The site on this cupin domain-containing protein from Dysgonomonas posed a problem of mixed chemistry. Nonpolar side chains lay among acidic and basic ones, spread over strands, loops and a helical stretch, so an antibody Fv had to cover greasy surface without burying charges that lacked partners. All structures and binding effects described here, however plausible, were computed rather than measured.

Target sequence: MDKISSKPFFISNQEPVYTIDKGVTRQFIGYTNDLMTVKVMFEKGAIGYLHKHVHTQSAYIAAGKFEVMINGETKVLIAGDGFLAESNIEHGVVCLESGIIIDTFTPIRKDFYETIKE

Starting Fv: VH: QVQLQQSGAELARPGASVKLSCKASGYDFEYYEMSWVKQRTGQGLEWIGENFAYNGVTYHNEKFRGKATLTADKSSSTAYVQLSSLTSEDSAVYFCAREGPGKGLRYWGQGTLVTVSA VL: DVLMTQTPLSLPVSLGDQASISCRSSQSHRNIFRINILEWYLQKPGQSPKLLIYKLSKRASGVPDRFSGSGSGTDFTLKISRVEAEDLGVYYCFQPGPSTNTFGGGTKLEIK

The two are predicted to dock like this:
């Protein structure tokens, strides 16, 4: 099995920004085979629609304001707050004020990794 | 190239079990879910479930809980579906499939015909 | 569970015709978190299904631009602007996402 490892440092103004969806962009902070952390930037009104995946996801709200749904329950989260989506737990977000969510997944999101250009 | 090569046709009697295989190549097998899809002769498609080889997590369509058991062997890059307590309703072609970049089941195996007859 | 209802069951056409296939999701609740993401697949006789459209309206790689997907709420449409012989077969809609992964019953596109 090939080992995957990003560079040790993330310098935000030097790293590529990838468009995911309308009003949603991503930068790769760091990853190995066992985990991936991404910075996701949302414009006000952008939606991370409900979905699920086998990866466990830990999310931290670095800036802005989001309405977050986890398994049917909603809460409004602001900078300093976070959420946990365990394997296959349905979750989504609505950006209420432009912001940033830091997502960490285990294992690596190979589907995201495949979008990286070197 | 992503390729999914399925095992050959099966002829079985009611009450028996069969185990179908799907050998994957051209990608890092354990980091992607493998889906299974059933198609009875002259009928539509039914999603059975998926297995994530990295940690063995499965997710089933409730219709197939108890009927289909999804497993994988990381060392041989092979996904399996075992069908138990066979009846004539299980006579079908069974496909394995994997998502492509961005979503959607882009990569499909060629299908395995299972015939259950007295 | 979500039911996906396709209409028509059979769609006879002449080559060069426009074709329109409908798919309706039984998912009755609307909320801001849900988008009705939809995929379309074509299956030719004796072959595996082929992905045509994902994320409602995005064409998969290699799919001609005569195919277009659209929809809102629970109602979705696949359009083919000019049917060619290679387009004949059975079309399935599929709703991935929360709760279930469910195919529609299929629409056979065939020569009149």
């Amino acid at each position: 099995m090939d080992k995957i490892s990003s560079k040790p440092f993330f310098i935000s103004n030097q790293e590529p920004v990838y468009t995911i969806d309308k009003g949603v962009t991503r930068q790769f902070i760091g990853y190995t085979n066992d985990l991936m952390t991404v910075k996701v930037m949302f414009e006000k009104g952008a939606i991370g629609y409900l979905h699920k995946h086998v990866h466990t996801q830990s999310a931290y709200i670095a800036a802005g304001k989001f309405e977050v749904m986890i398994n049917g329950e909603t809460k409004v989260l602001i900078a300093g707050d976070g959420f946990l989506a365990e394997s296959n737990i349905e979750h989504g977000v609505v950006c209420l004020e432009s912001g940033i969510i830091i997502d960490t997944f285990t294992p690596i999101r190979k589907d995201f990794y495949e979008t990286i250009k070197e | 190239q992503v390729q999914l090569q399925q095992s050959g046709a099966e002829l079985a009697r009611p009450g028996a079990s069969v185990k179908l295989s799907c050998k994957a190549s051209g990608y890092d097998f354990e980091y992607y879910e493998m889906s299974w899809v059933k198609q009875r002769t002259g009928q539509g498609l039914e999603w059975i479930g998926e297995n994530f080889a990295y940690n063995g997590v499965t997710y089933h369509n409730e219709k197939f809980r108890g009927k289909a058991t999804l497993t994988a062997d990381k060392s041989s890059s092979t996904a399996y579906v075992q069908l138990s307590s066979l009846t004539s309703e299980d006579s079908a072609v069974y496909f394995c499939a994997r998502e492509g970049p961005g979503k959607g089941l882009r990569y499909w195996g060629q299908g395995t015909l299972v015939t259950v007859s007295a | 569970d979500v039911l996906m209802t396709q209409t028509p069951l059979s769609l006879p056409v002449s080559l060069g015709d426009q074709a329109s296939i409908s798919c309706r999701s039984s998912q009755s609740h609307r909320n801001i978190f849900r988008i009705n993401i939809l995929e379309w697949y074509l299956q030719k006789p004796g072959q595996s299904p082929k992905l045509l459209i994902y994320k409602l309206s995005k064409r998969a790689s290699g799919v001609p631009d005569r195919f277009s997907g659209s929809g809102s709420g629970t109602d979705f449409t696949l359009k083919i602007s000019r049917v060619e012989a290679e387009d004949l077969g059975v079309y399935y809609c599929f709703q991935p996402g929360p709760s279930t992964n469910t195919f529609g019953g299929g629409t056979k596109l065939e020569i009149k």

Residues are numbered sequentially along each chain, and those without a VH or VL label belong to the target. In the starting model, CDR-H1 and CDR-H2 covered the region around V54, P107 and K110, while CDR-L1 lay against L50 and the strands bearing M69 and V94. Each variant was made from the current lead, initially this Fv, and compared with it.

VH Y31→T, in CDR-H1, was predicted to be deleterious. The tyrosine had rested against N33, P107, I108 and K110, whereas the threonine variant could not be placed reliably on the target. A short, branched side chain probably could not replace the broad face of the ring.

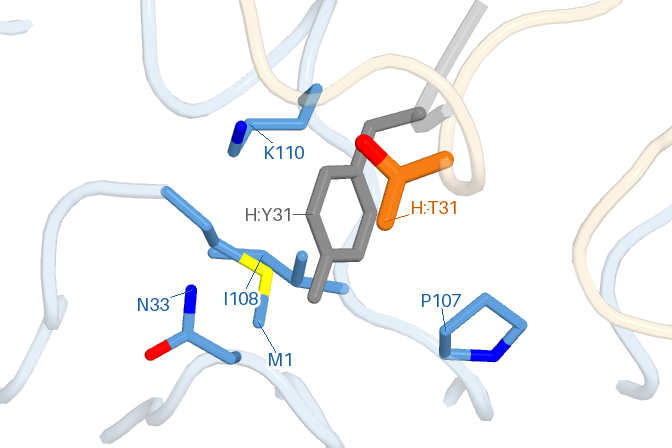
VH Y31→T is shown near N33, P107, I108 and K110, with the old side chain gray, the new one orange and target residues blue. These views use one predicted model apiece and draw its polar contacts as dashes; the discussion ignores those that don't recur across predictions.

With VL I35→R, in CDR-L1, predicted affinity rose. Isoleucine had touched only Y49; arginine kept that contact and added a salt bridge to D21. Its long chain and terminal guanidinium group plausibly suited a surface offering both a ring and a carboxylate. This variant became the current lead.

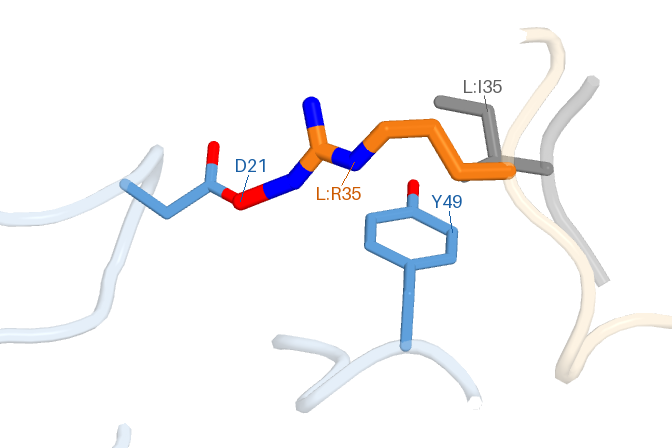
VL I35→R is shown with target D21 and Y49.

VH E30→D, in CDR-H1, left computed binding about the same and was not kept. Both acids merely grazed M1, so shortening the side chain had little to disturb.

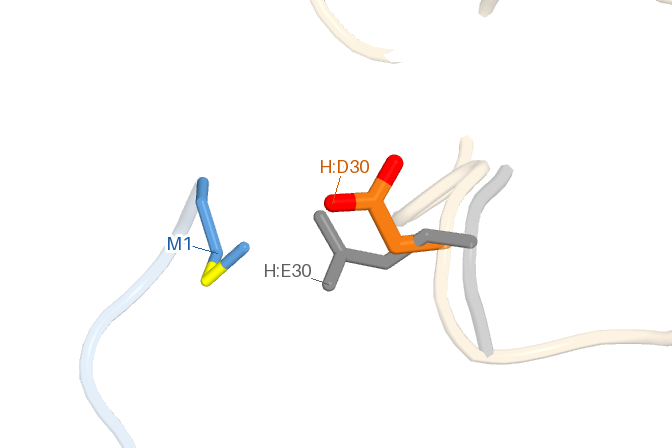
VH E30→D is shown beside target M1.

The combination VH F52→Y + VL P98→E was predicted to be neutral. In CDR-H2, tyrosine preserved the phenylalanine's packing against V54 and P107 and added a hydrogen bond to H55, while VH Y59 gained one to S87. In CDR-L3, however, a proline that had contacted H51, K52 and E90 gave way to a glutamate close to the like charge of E90. Gains and repulsion may have cancelled, but neither mutation was tested alone, and neither was carried forward.

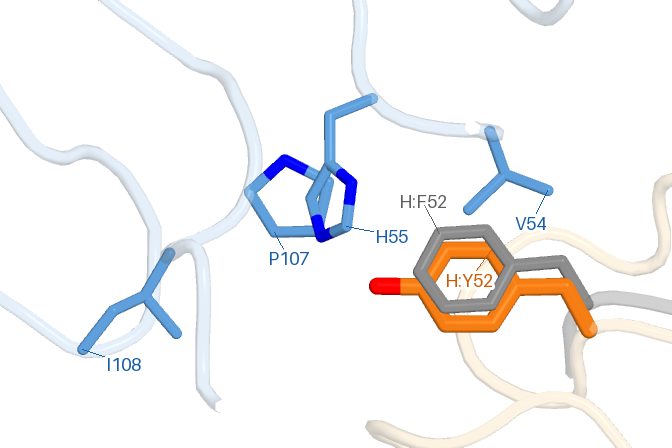
VH F52→Y is shown among target V54, H55, P107 and I108.

Computed binding went down with VH F52→V. Valine still reached V54 but no longer P107, and the pose shifted, taking VH Y31 away from N33, I108 and K110. New hydrogen bonds from VH E33 to N88 and from VH N55 to S87 evidently did not compensate. The aromatic ring may have helped to seat the neighbouring loops, and it stayed in the current lead.

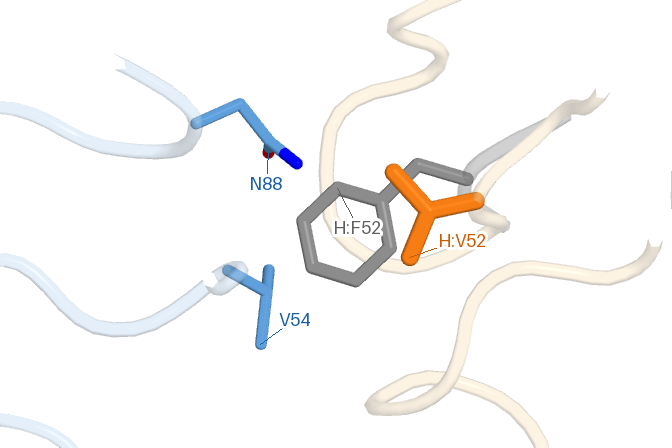
VH F52→V is shown near target V54 and N88, with the old binder laid onto the new pose.

The variant VL I37→V + VL P98→R was more likely to bind, by the model. Neither residue at VL position 37, in CDR-L1, made steady contact with the target. The arginine gave up the proline's packing against H51, K52 and E90 and only brushed K52. VH Y59 gained a hydrogen bond to S87, but it had also done so in the neutral double variant. The contacts therefore offered no clear explanation, and credit could not be divided between the mutations. Both entered the current lead.

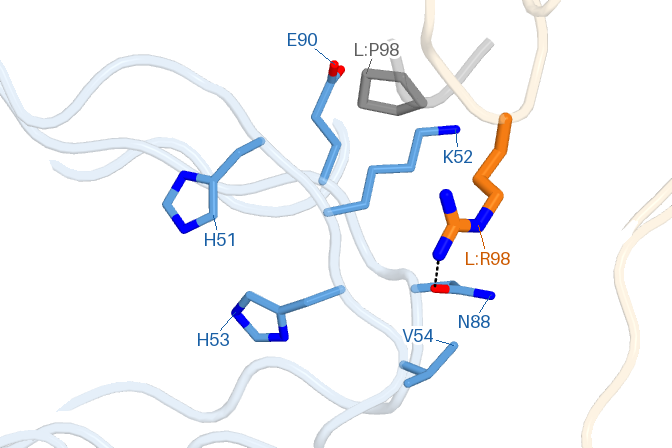
VL P98→R is shown with nearby target residues, including H51, K52 and E90.

Predicted affinity fell with VL F33→L, in CDR-L1. Phenylalanine had spread across L50, E67, M69, T74, G92, V93 and V94. Leucine retained the main-chain hydrogen bond with L50 and much of the packing, but lost E67 and T74. Nearby, VL R35 parted from D21 and Y49, although VL N36 picked up Y49 and VL R98 formed a backbone hydrogen bond with K52. This wide patch seemed to suit a flat ring better than a smaller, branched group, and phenylalanine was retained.

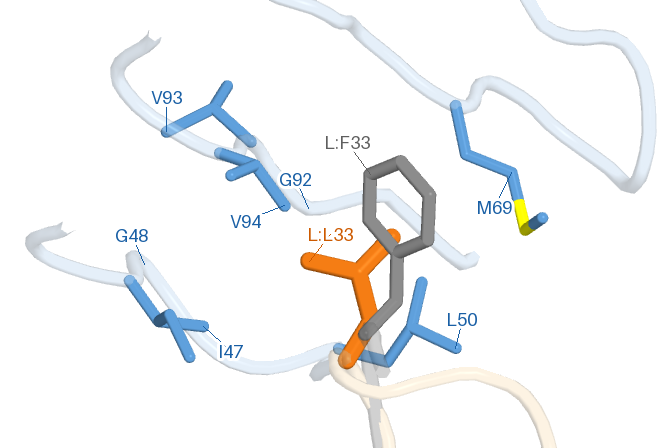
VL F33→L is shown against target residues including L50, M69, G92, V93 and V94.

At the adjacent position, VL R34→F made the Fv less likely to bind, by the model, and was discarded. Both side chains lay against L50, but only arginine could form the salt bridge with E90. Losing that charge pair was the likely cost.

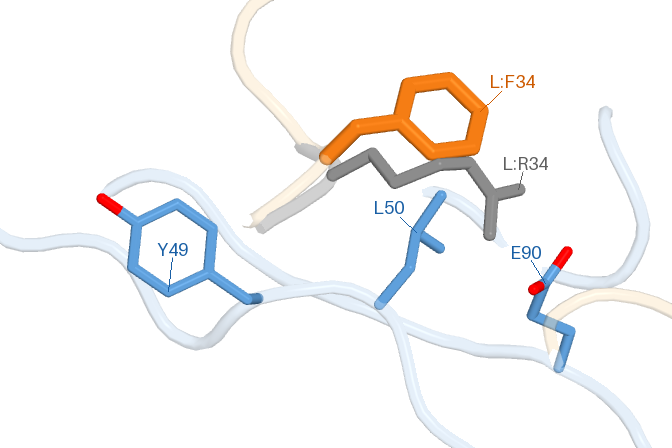
VL R34→F is shown with target Y49, L50 and E90.

VH G100→N, in CDR-H3, was predicted to be beneficial and joined the current lead. Neither residue touched the target consistently, and VH Y32 actually lost its packing against E114, so the contacts did not account for the gain. Replacing glycine can restrict a loop's flexibility, but that explanation remained conjecture.

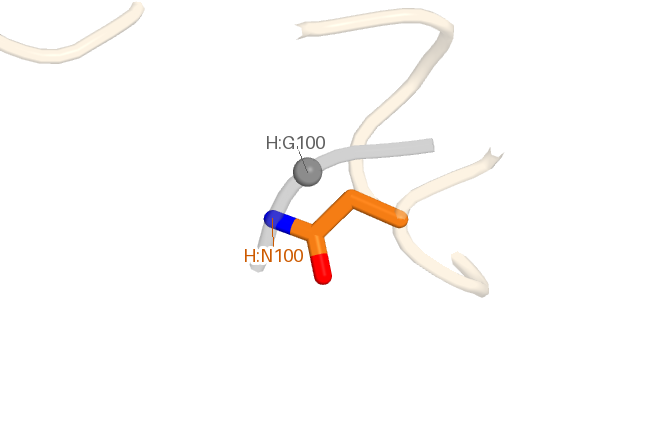
VH G100→N is shown with no target residue close enough to be drawn.

With VH Y31→Q, predicted affinity fell sharply. In the current lead the tyrosine contacted M1 as well as N33, P107, I108 and K110; with glutamine, no dependable arrangement of the complex emerged. A longer polar side chain had thus failed to stand in for tyrosine, just as a short one had, suggesting that the ring mattered. Aromatic faces commonly fit well against proline and the hydrocarbon part of lysine. Tyrosine stayed.

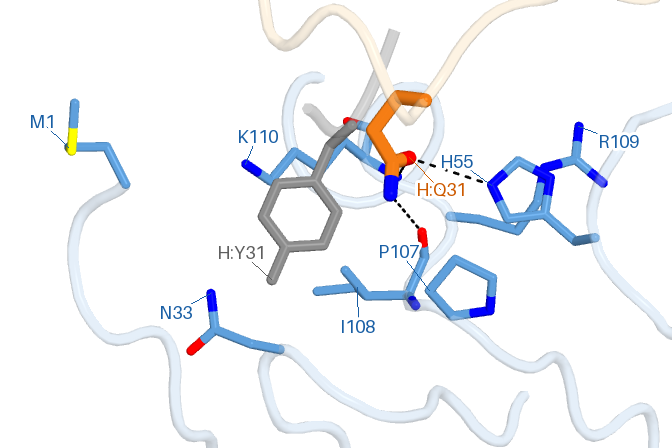
VH Y31→Q is shown amid target residues including M1, N33, P107, I108 and K110.

VL R35→K lowered computed binding and was not adopted. By this stage the modelled arginine no longer paired with D21 and only skimmed Y49, whereas lysine packed against that ring. These contacts did not explain the decline, but positive charge alone was apparently insufficient here.

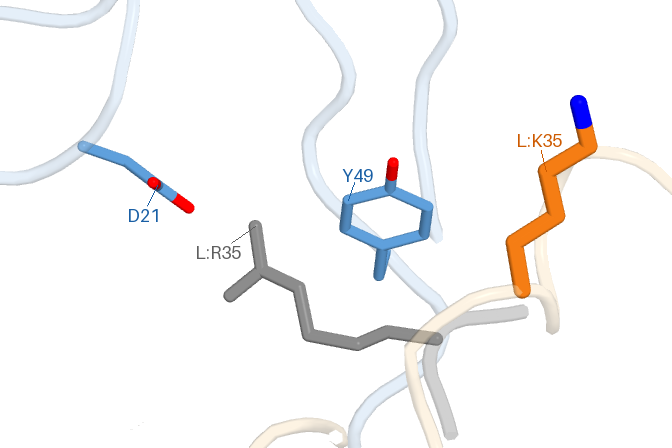
VL R35→K is shown beside target D21 and Y49.

VH F52→L was predicted to be strongly deleterious, leaving the current lead unchanged. Leucine touched both V54 and P107, just as phenylalanine had, yet the penalty was larger than for valine. Merely reaching those partners could not be the requirement. Since tyrosine had been tolerated, albeit in a double variant, a preference for a flat aromatic shape was the simplest inference.

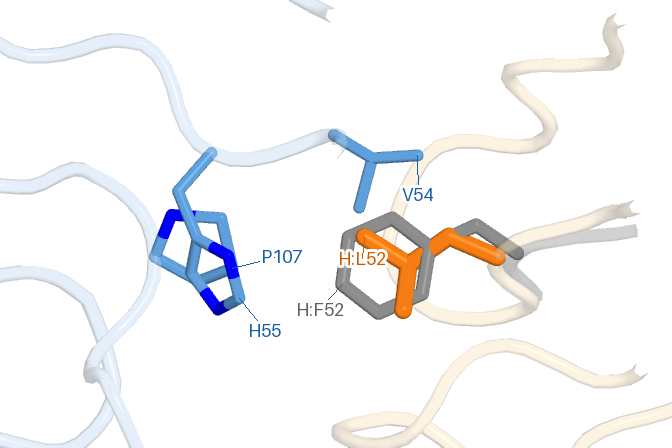
VH F52→L is shown with target V54, H55 and P107.

The variant VL R35→L was less likely to bind, by the model, and was set aside. Leucine packed against I47 and Y49, where arginine had made only glancing contact with Y49. In the altered pose, VL I32 met T74, VL V37 met Y49 and VL K55 paired with D21, while VH Y31 left M1. The added contacts gave no hint of the decline. Arginine had now been favored over isoleucine, lysine and leucine, which pointed tentatively to its guanidinium group.

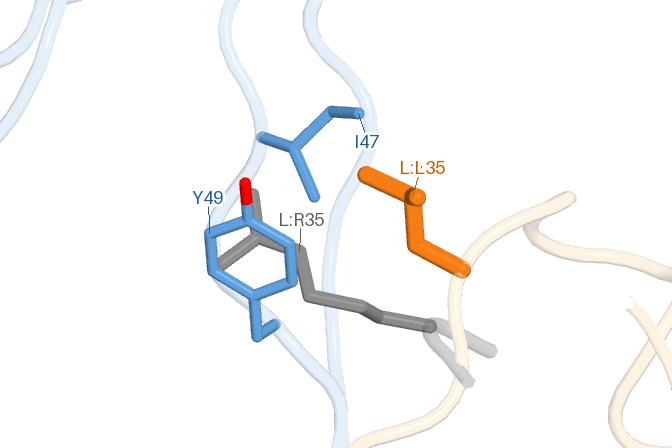
VL R35→L is shown near target I47 and Y49, with the old binder laid onto the new pose.

Computed binding went up with VL S99→T, in CDR-L3, and the mutation was kept. Serine and threonine each made only marginal contact with K52, leaving the cause unclear. The added methyl group may have influenced the loop's conformation.

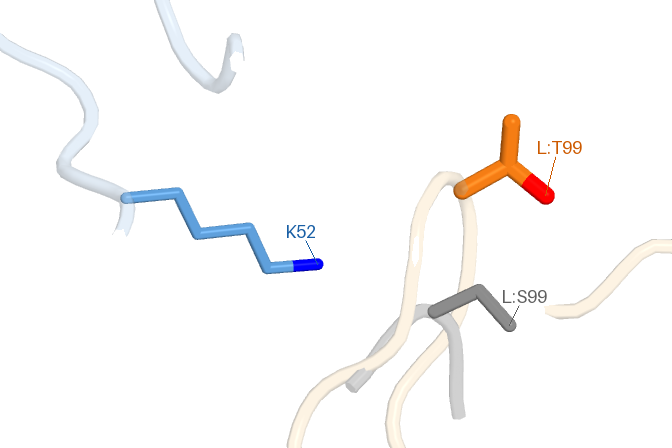
VL S99→T is shown next to target K52.

The best design overall thus carried VH G100→N + VL I35→R + VL I37→V + VL P98→R + VL S99→T. Its predicted binding was far better than that of the starting Fv, and its interface was modelled with confidence.

Final Fv: VH: QVQLQQSGAELARPGASVKLSCKASGYDFEYYEMSWVKQRTGQGLEWIGENFAYNGVTYHNEKFRGKATLTADKSSSTAYVQLSSLTSEDSAVYFCARENPGKGLRYWGQGTLVTVSA VL: DVLMTQTPLSLPVSLGDQASISCRSSQSHRNIFRRNVLEWYLQKPGQSPKLLIYKLSKRASGVPDRFSGSGSGTDFTLKISRVEAEDLGVYYCFQPGRTTNTFGGGTKLEIK

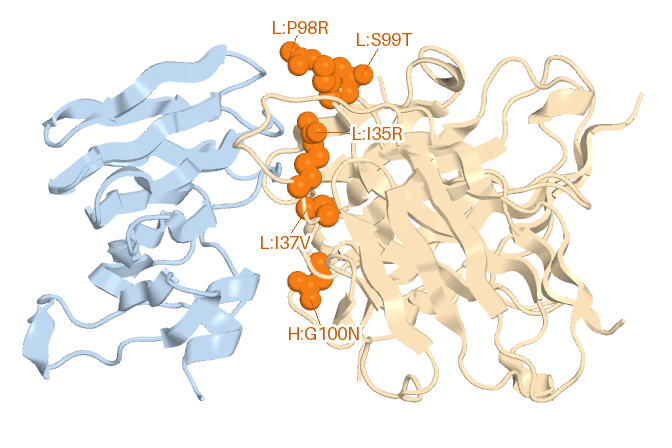
The whole final complex is shown with the target pale blue, the binder pale orange and the side chains that differ from the start as orange spheres.

Taken together, the predictions favored aromatic side chains on two patches of the target: VH Y31 and VH F52 around V54, P107 and K110, and VL F33 across L50, M69 and V94. They also favored arginine at VL positions 34 and 35, although the partners shifted. In the final model VL R35 held the salt bridge to E90, while VL R34 lay against I47 and Y49 and shared a main-chain hydrogen bond with L50. Polar links from VH D28 to K110, VH Y32 to E114, VH Y54 to D34 and VH Y59 to S87 accompanied this packing, but were not tested by mutation.

At positions with little direct contact, the predictions favored VH N100, VL T99 and the pair VL V37 and VL R98, for reasons that remained uncertain. They argued against exchanging the three rings for aliphatic or small polar groups, against replacing either of those CDR-L1 arginines, even with lysine at VL position 35, and, less firmly, against placing an acid beside target E90.